The target is phosphoinositide phospholipase C from Amniota.

Target sequence: MRSYVSFLFMQLISGYQLPPSNLSRTNKADPLVQIEIHGVPEDQVKQQTCVIKSNALCPRWNETFTFNVQVPELALVRFAVEDQISLAANEFLGQYTLPLLCMNKGYRHVPLFSKLGDRLDPASLFVYIWYY

Starting nanobody sequence: QVQLQESGGGLVQAGGSLRLSCAASGRTFNIGTMGWFRQAPGKEREFVAAIQLSDGSTYDADSVKGRFAISRDNAKNTVYLQMNSLKPEDTAVYYCAATRGRYTNLQEEYADYWGQGTQVTVSS

Folding the sequences together gives this model.
């Protein structure tokens, strides 16, 4: 039996200088952001933004997401930024994963990392985060 | 919500043709991209083809490029998969899938709606 169910509110506002997927597509990527909750089976969910066409420099999604989280103590939140190559294929651009309860509330910059854990400075996301 | 209903599956000889249909019902204004996946026995479900309803753009998997063509009716309620030059390896259950609203990413884990599937069998 769970002690609490947490409500996570997130606004995915924009990106900044997202990493290139290849040299021919620098600053012309079609970025989207996938927001994933990892944790107990009831909490595992994925949501995504729409795709912004041809703008890796400062894409603006301004989309709101809500999640009900049964066991927040075990929950990880993953931001995965991808370039839409086709309707059924995306290319990884960068990610950031952290425990839900370690997220700072309010407007936040989210750093992006490679699959190998290298910081992709200055690539980042700008978000608004709230939970209780 | 949105319900998807496939039709047009069946048995066909190698080299033959078949046309699958996927009719969407319910809140059909709430569909962004529609498409097809298939699953052969003992294999993972794989992408086949997709169409974005807002602009009509399409994408075909390499394994079917040049042989299959996805299209839609003008009302955007039904999509079709024209399958030509069929091979025995095209034998599978074909599933219609779709995303909500303005979302265009029709990867398996992001599809919001699924049909029940229709069997296509290609005999040699």
């Amino acid at each position: 039996m769970r002690s609490y169910v947490s409500f996570l509110f997130m606004q995915l506002i924009s990106g900044y200088q997202l990493p290139p997927s290849n040299l021919s597509r620098t600053n012309k990527a079609d970025p989207l952001v996938q927001i994933e909750i990892h944790g107990v089976p009831e909490d595992q969910v994925k949501q995504q933004t729409c795709v912004i066409k041809s703008n890796a420099l400062c894409p603006r999604w301004n989309e709101t997401f809500t999640f009900n989280v049964q066991v927040p103590e075990l929950a990880l939140v993953r931001f995965a930024v991808e370039d839409q190559i086709s309707l059924a294929a995306n290319e990884f651009l960068g990610q950031y994963t952290l425990p839900l309860l370690c997220m700072n509330k309010g407007y936040r910059h989210v750093p992006l990392f490679s699959k190998l854990g290298d910081r992709l400075d200055p690539a980042s996301l700008f978000v608004y985060i709230w939970y209780y | 919500q949105v319900q998807l209903q496939e039709s047009g599956g069946g048995l066909v000889q190698a080299g033959g043709s078949l046309r699958l249909s996927c009719a969407a019902s319910g809140r059909t204004f709430n569909i962004g991209t529609m498409g097809w996946f298939r699953q052969a026995p003992g294999k993972e479900r794989e992408f086949v083809a997709a169409i974005q309803l807002s602009d009509g753009s399409t994408y075909d998997a390499d394994s079917v490029k040049g042989r299959f063509a996805i299209s839609r009716d003008n009302a955007k309620n039904t999509v079709y998969l024209q399958m030509n030059s069929l091979k025995p390896e095209d034998t599978a259950v074909y599933y219609c899938a779709a995303t909500r609203g303005r979302y265009t990413n029709l990867q398996e884990e992001y599809a919001d709606y699924w049909g029940q599937g229709t069997q296509v069998t290609v005999s040699s």

All structures and binding effects described here are predicted by computation, not measured in a laboratory.

Round 1. Assuming the nanobody's Y59F variant were built, would it beat the starting design at binding the target?

Result: Probably not; it is predicted to fall short. In CDR2, Y59 rests against target S86, L87 and A88, whereas the variant cannot be placed reliably. Phenylalanine keeps the ring and drops only the hydroxyl, which suggests that this group matters, though the contacts do not show why.

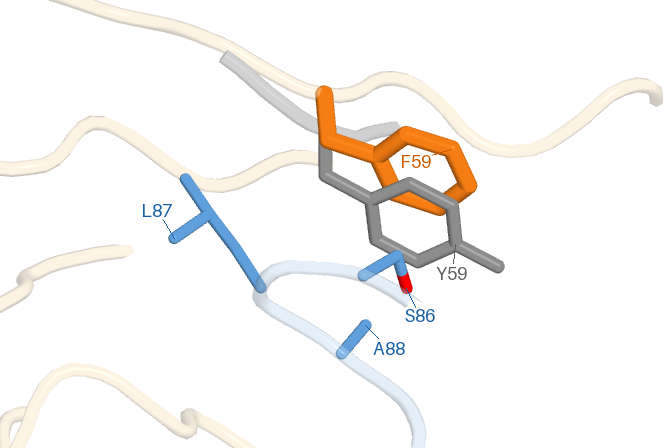
Y59F beside target S86, L87 and A88, with the old side chain gray, the new one orange and target residues blue. Only one of the repeated predictions is pictured each time, with dashes for its possible hydrogen bonds; only those that persist from model to model count as bonds in the text.

Round 2. Gain, loss or no change from Q107Y?

Result: A predicted loss. Q107, in CDR3, touches target A88 and hydrogen-bonds to target N90. A bulky ring may fit poorly where that flexible amide sits, but there is no dependable model of the variant complex to confirm it. The starting design remains the running best.

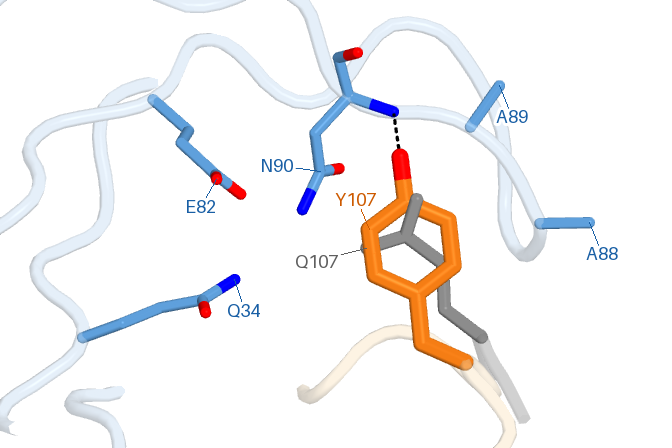
Q107Y with target Q34, E82, A88, A89 and N90.

Round 3. In the computational model, do I51L, R102K and N105T together tighten or loosen the complex?

Result: They tighten the modelled complex greatly, and all three enter the running best. In CDR3, N105 lies against target L32 and Q48 and hydrogen-bonds to Q48 and N90. T105 instead bonds to target Q84 and N90 and nestles against A88, A89 and N90. Nearby, K102 keeps the salt bridge to target E63 without arginine's contact with C50, while CDR2 position 51 only grazes target L87 before and after.

Elsewhere, binder Y103 loses contact with target T49 and C50, and binder Q107 with target A88. Threonine's compact pairing of hydroxyl and methyl plausibly suits its site, but no single mutation can take the credit.

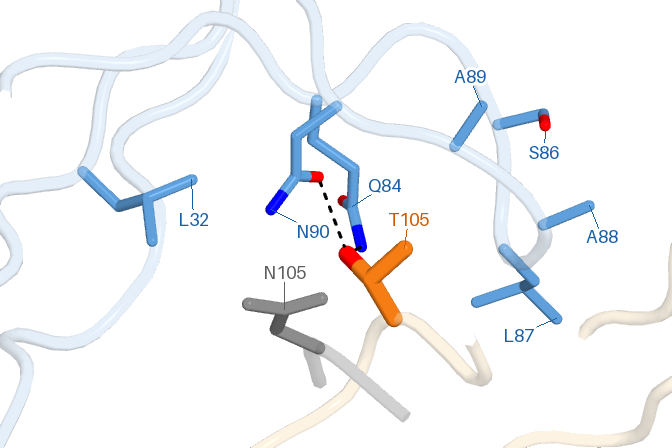
N105T among target L32, Q84, A88, A89 and N90.

Round 4. If a variant with L51Q, S57L and K102L were made, would it bind better than the running best?

Result: Probably not; it is expected to fall far short, and no clear binding arrangement emerges. L51 and S57, in CDR2, only skim target L87, whereas K102 pairs with target E63. Removing that positive charge is a likely cause, although the other mutations may contribute.

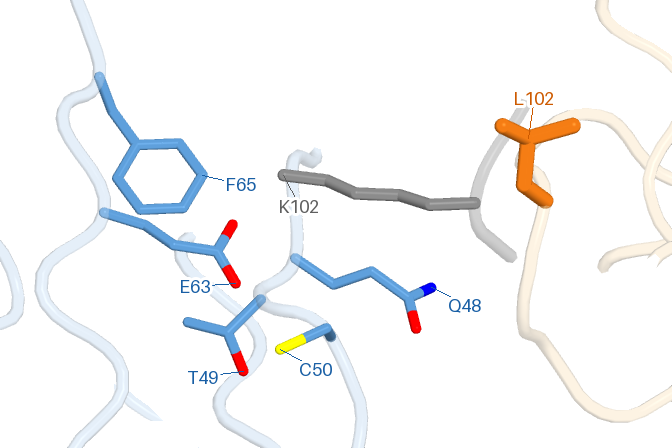
K102L, laid onto the earlier design's pose, near target Q48, T49, C50 and E63.

Round 5. Does Y103L bring a gain, a loss or no change?

Result: A large predicted loss, so tyrosine stays. Y103, in CDR3, leans on target Q48, and the leucine variant has no trustworthy placement. Leucine's shape may suit this loop poorly, but the contacts do not explain so steep a drop.

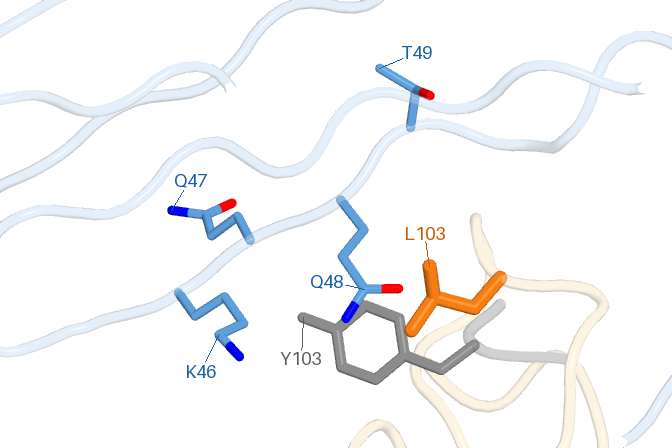
Y103L alongside target K46, Q47, Q48 and T49.

Round 6. Does Y110N tighten or loosen the modelled complex?

Result: It tightens the modelled complex and joins the running best. Y110, in CDR3, sits against target K46, which the smaller asparagine hardly reaches. No new contact accounts for the gain. Perhaps a large ring here costs more to accommodate than its packing repays.

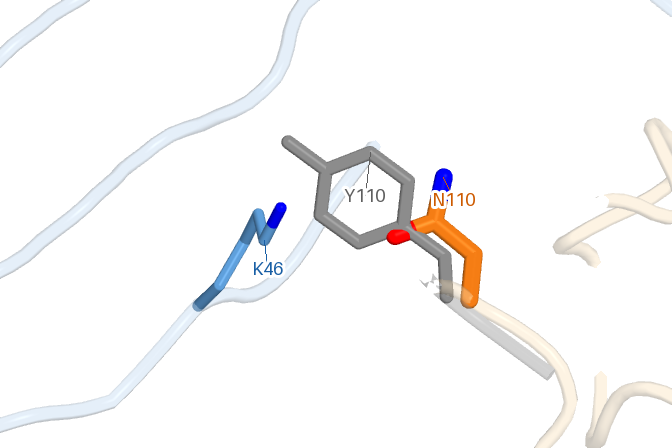
Y110N next to target K46.

Round 7. Would a Y103P variant, once built, outdo the running best at binding?

Result: Probably not; predicted binding is weaker. Y103 now both touches target Q48 and hydrogen-bonds to its backbone, while P103 makes a backbone-to-backbone bond with target V51 instead. The neighbors shift too. Binder T104 gains contact with target Q48 and a bond to the T49 backbone but loses its bond to Q84. Binder T105 reaches target L87, and binder K102 leaves target T49. Proline's rigid ring may force CDR3 into a less favorable arrangement despite the new contacts.

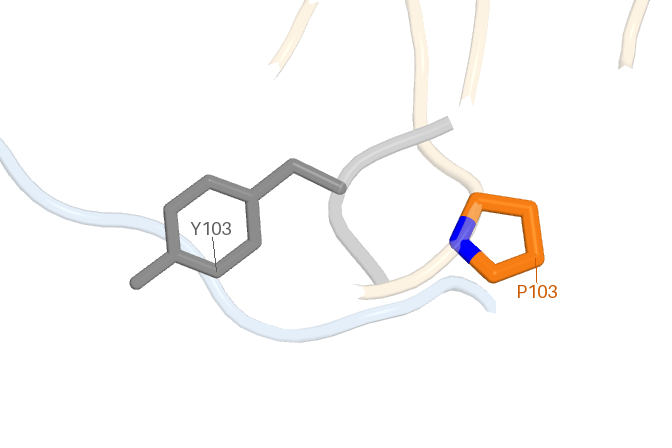
Y103P, with the old binder laid onto the new pose.

Round 8. Gain, loss or no change from T105V?

Result: A large computed loss. Valine is nearly threonine's shape, with a methyl replacing the hydroxyl. It keeps contact with target A88, A89 and N90 and adds packing against Q84 and L87, but the hydrogen bonds to Q84 and N90 disappear. Those bonds appear to be worth much more than extra nonpolar contact, and T105 stays.

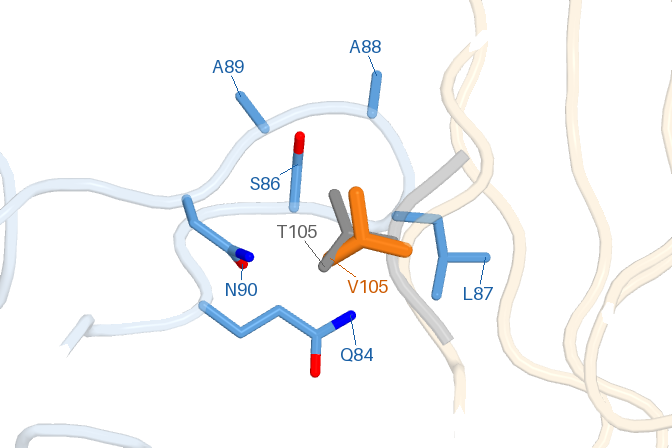
T105V with target Q84 and the stretch from S86 to N90.

Round 9. In the model, is the complex tighter or looser with L51I?

Result: Neither; the modelled complex is about as tight, so L51 is retained. Both isomers only brush target L87. This reversal suggests that the gain in round 3 comes mainly from R102K, N105T or both.

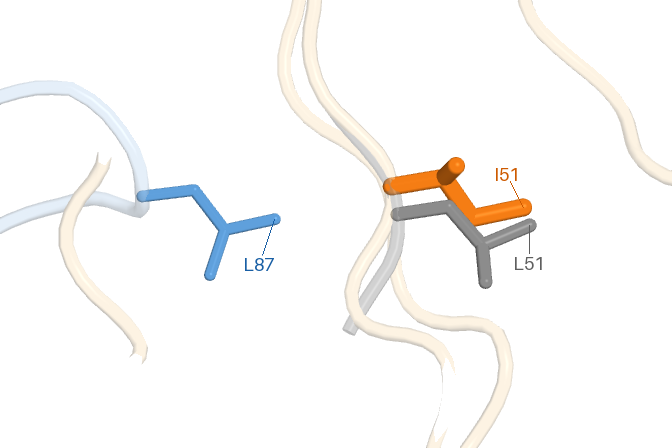
L51I near target L87.

Round 10. Assuming A50V, L51V and T105F were combined, would the variant beat the running best?

Result: Probably not; it is predicted to bind far more weakly. In CDR2, V50 touches target L87 as alanine does, and V51 has no lasting target contact. F105 lies against target L32, V51, Q84 and L87, giving up threonine's hydrogen bonds to Q84 and N90. Binder K102 also loses target T49. The missing hydroxyl echoes round 8, though this combination does not isolate it.

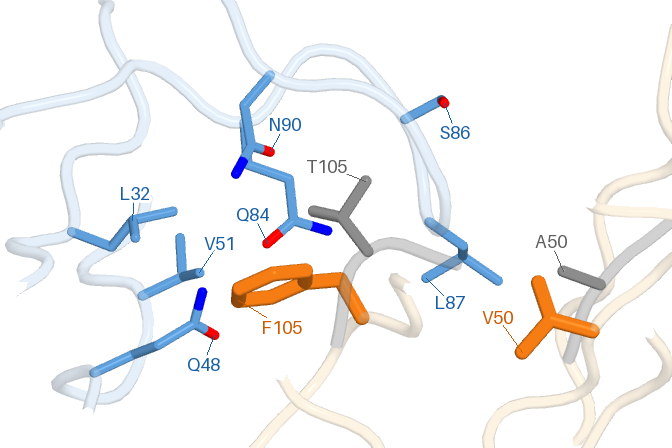
T105F and A50V with target L32, V51, Q84, L87 and N90.

Round 11. Is T104I a gain, a loss or no change?

Result: A predicted loss. T104, in CDR3, hydrogen-bonds to target Q84. Isoleucine replaces that bond with packing against target V51 and Q84, and binder T105 gains contact with target L87. Again, the glutamine's amide seems better served by a hydroxyl than by hydrocarbon, and T104 is kept.

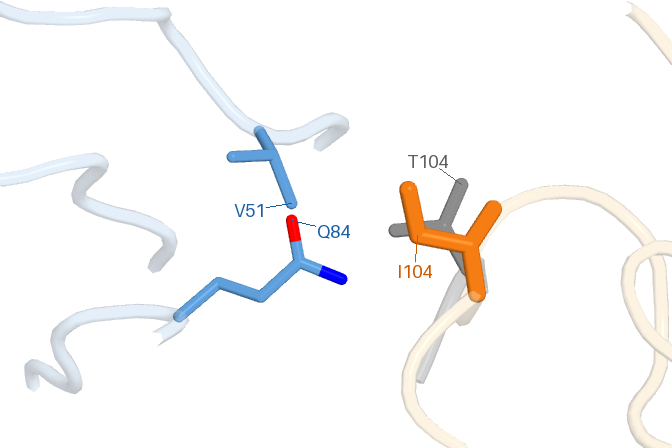
T104I beside target V51 and Q84.

Round 12. Do Y59G, K102E and Y103M tighten or loosen the computed complex?

Result: They loosen the computed complex greatly. G59 retains only a glancing touch on target L87, where tyrosine covers S86 through A88. K102 bonds to the target's Q48 backbone, lies along T49, C50 and E63, and forms the E63 salt bridge; E102 has only a backbone hydrogen bond to Q48. M103 still touches target Q48 but lacks tyrosine's hydrogen bond. Lost aromatic packing and a negative charge near target E63 could both hurt, in unknown shares.

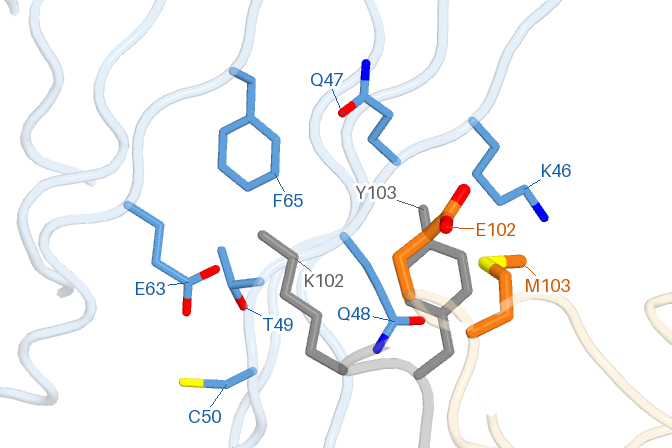
K102E and Y103M with target Q48, T49, C50 and E63.

Round 13. If Y103H were built, would it bind better than the running best?

Result: Probably not; they are predicted to be about even, and the running best is unchanged. Histidine keeps the contact with target Q48 without the bond to its backbone, which suggests that this particular hydrogen bond is dispensable.

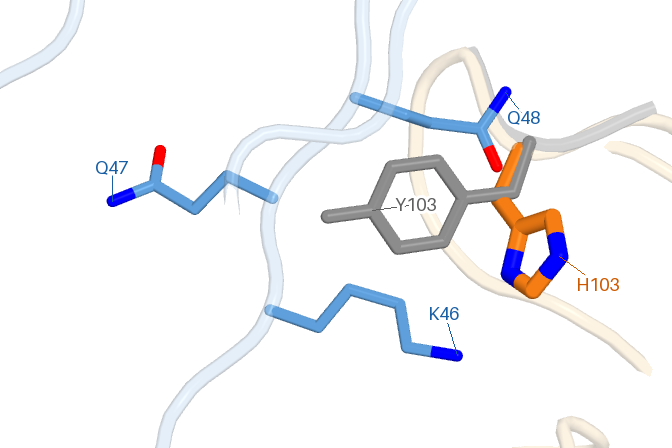
Y103H near target K46, Q47 and Q48.

Round 14. Gain, loss or no change from Y103I?

Result: A predicted gain, carried into the running best. Like histidine, isoleucine rests on target Q48 without tyrosine's hydrogen bond, so these contacts do not explain its advantage. Nor does hydrophobicity alone, given leucine's poor showing. Branching close to the backbone may suit the loop, although the leucine variant also differs in carrying Y110.

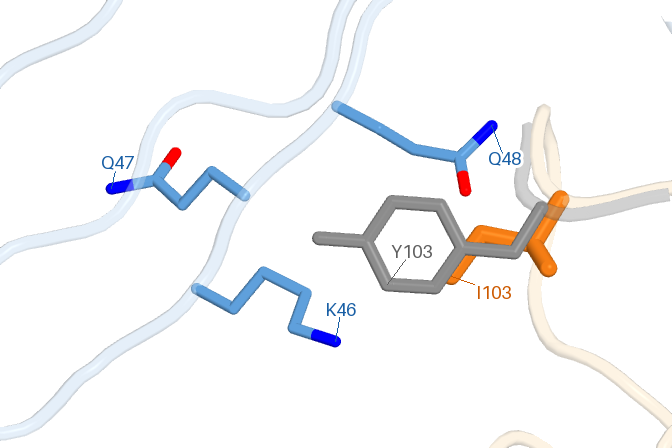
Y103I near target K46, Q47 and Q48.

Round 15. In the model, do L51I, I103Y and T105N tighten or loosen the complex?

Result: They loosen the modelled complex considerably, leaving its geometry uncertain. All three restore starting residues. L51I, at the fringe of target L87, is neutral in round 9, and I103Y undoes the gain beside target Q48. T105N removes the threonine that bonds to target Q84 and N90 and fits against L87 through N90. It probably adds to the loss, but is not tested alone.

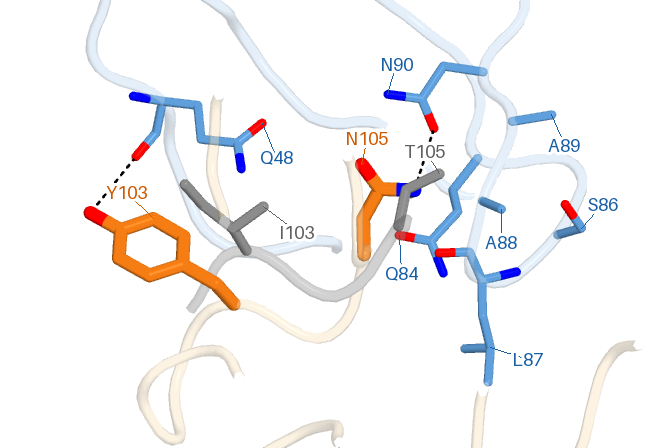
T105N and I103Y with target Q48, Q84, L87 and N90.

Round 16. Assuming a variant with S57V, K102I and L106N were built, would it beat the running best?

Result: Probably not; it is predicted to fall far short and cannot be docked with confidence. S57 scarcely meets target L87. Isoleucine cannot replace K102's salt bridge to target E63. L106, in CDR3, bonds backbone to backbone with target L87; asparagine could do so in principle, but might alter the loop's shape. The lost charge is a reasonable suspect, without proof.

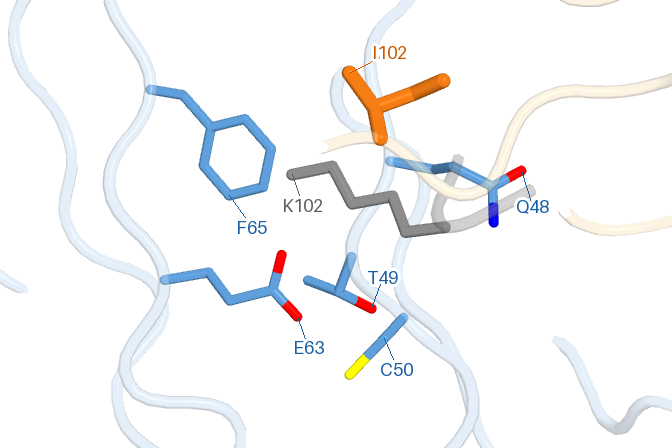
K102I, laid onto the earlier design's pose, near target Q48, T49, C50 and E63.

The best design overall comes from round 14. It carries I51L, R102K, Y103I, N105T and Y110N, has a confidently modelled interface, and is predicted to bind far better than the start.

Final sequence: QVQLQESGGGLVQAGGSLRLSCAASGRTFNIGTMGWFRQAPGKEREFVAALQLSDGSTYDADSVKGRFAISRDNAKNTVYLQMNSLKPEDTAVYYCAATRGKITTLQEENADYWGQGTQVTVSS

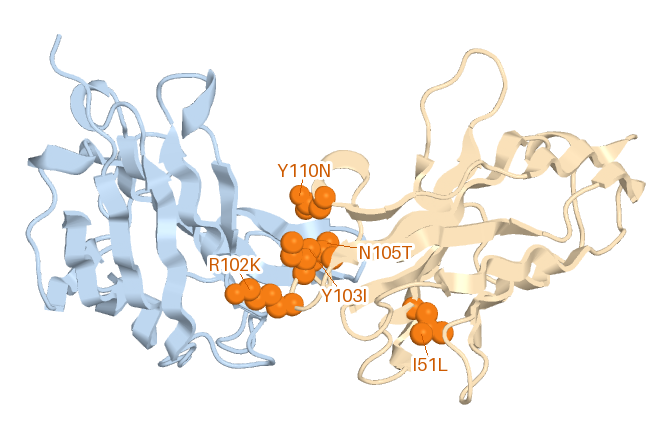
The whole final complex, with the target pale blue, the binder pale orange and side chains that differ from the start as orange spheres.

The predictions favor a binder that grips the target's Q84 to N90 stretch with both packing and hydrogen bonds. Binder F47, in the framework, and A50, Q52 and Y59 gather around target L87 and A88, with tyrosine preferred to phenylalanine at 59. Binder L106 pairs with the backbone of target L87. Positions 104 and 105 favor small hydroxyl-bearing threonines, both bonding to target Q84 and the latter also to N90.

On the neighboring patch, the models favor a positive residue at binder 102 facing target E63, although every mutation there comes with others. Isoleucine is the best residue tried at 103, against target Q48. Binder D55 adds a salt bridge to target K53 whose worth is untested. Position 110 does better with asparagine than tyrosine, and 51 accepts leucine or isoleucine.

The predictions argue against leucine or proline at 103, tyrosine at 107 and, more tentatively, removing or reversing the charge at 102. They also discourage trading either threonine's hydrogen bonds for hydrophobic packing, especially at 105.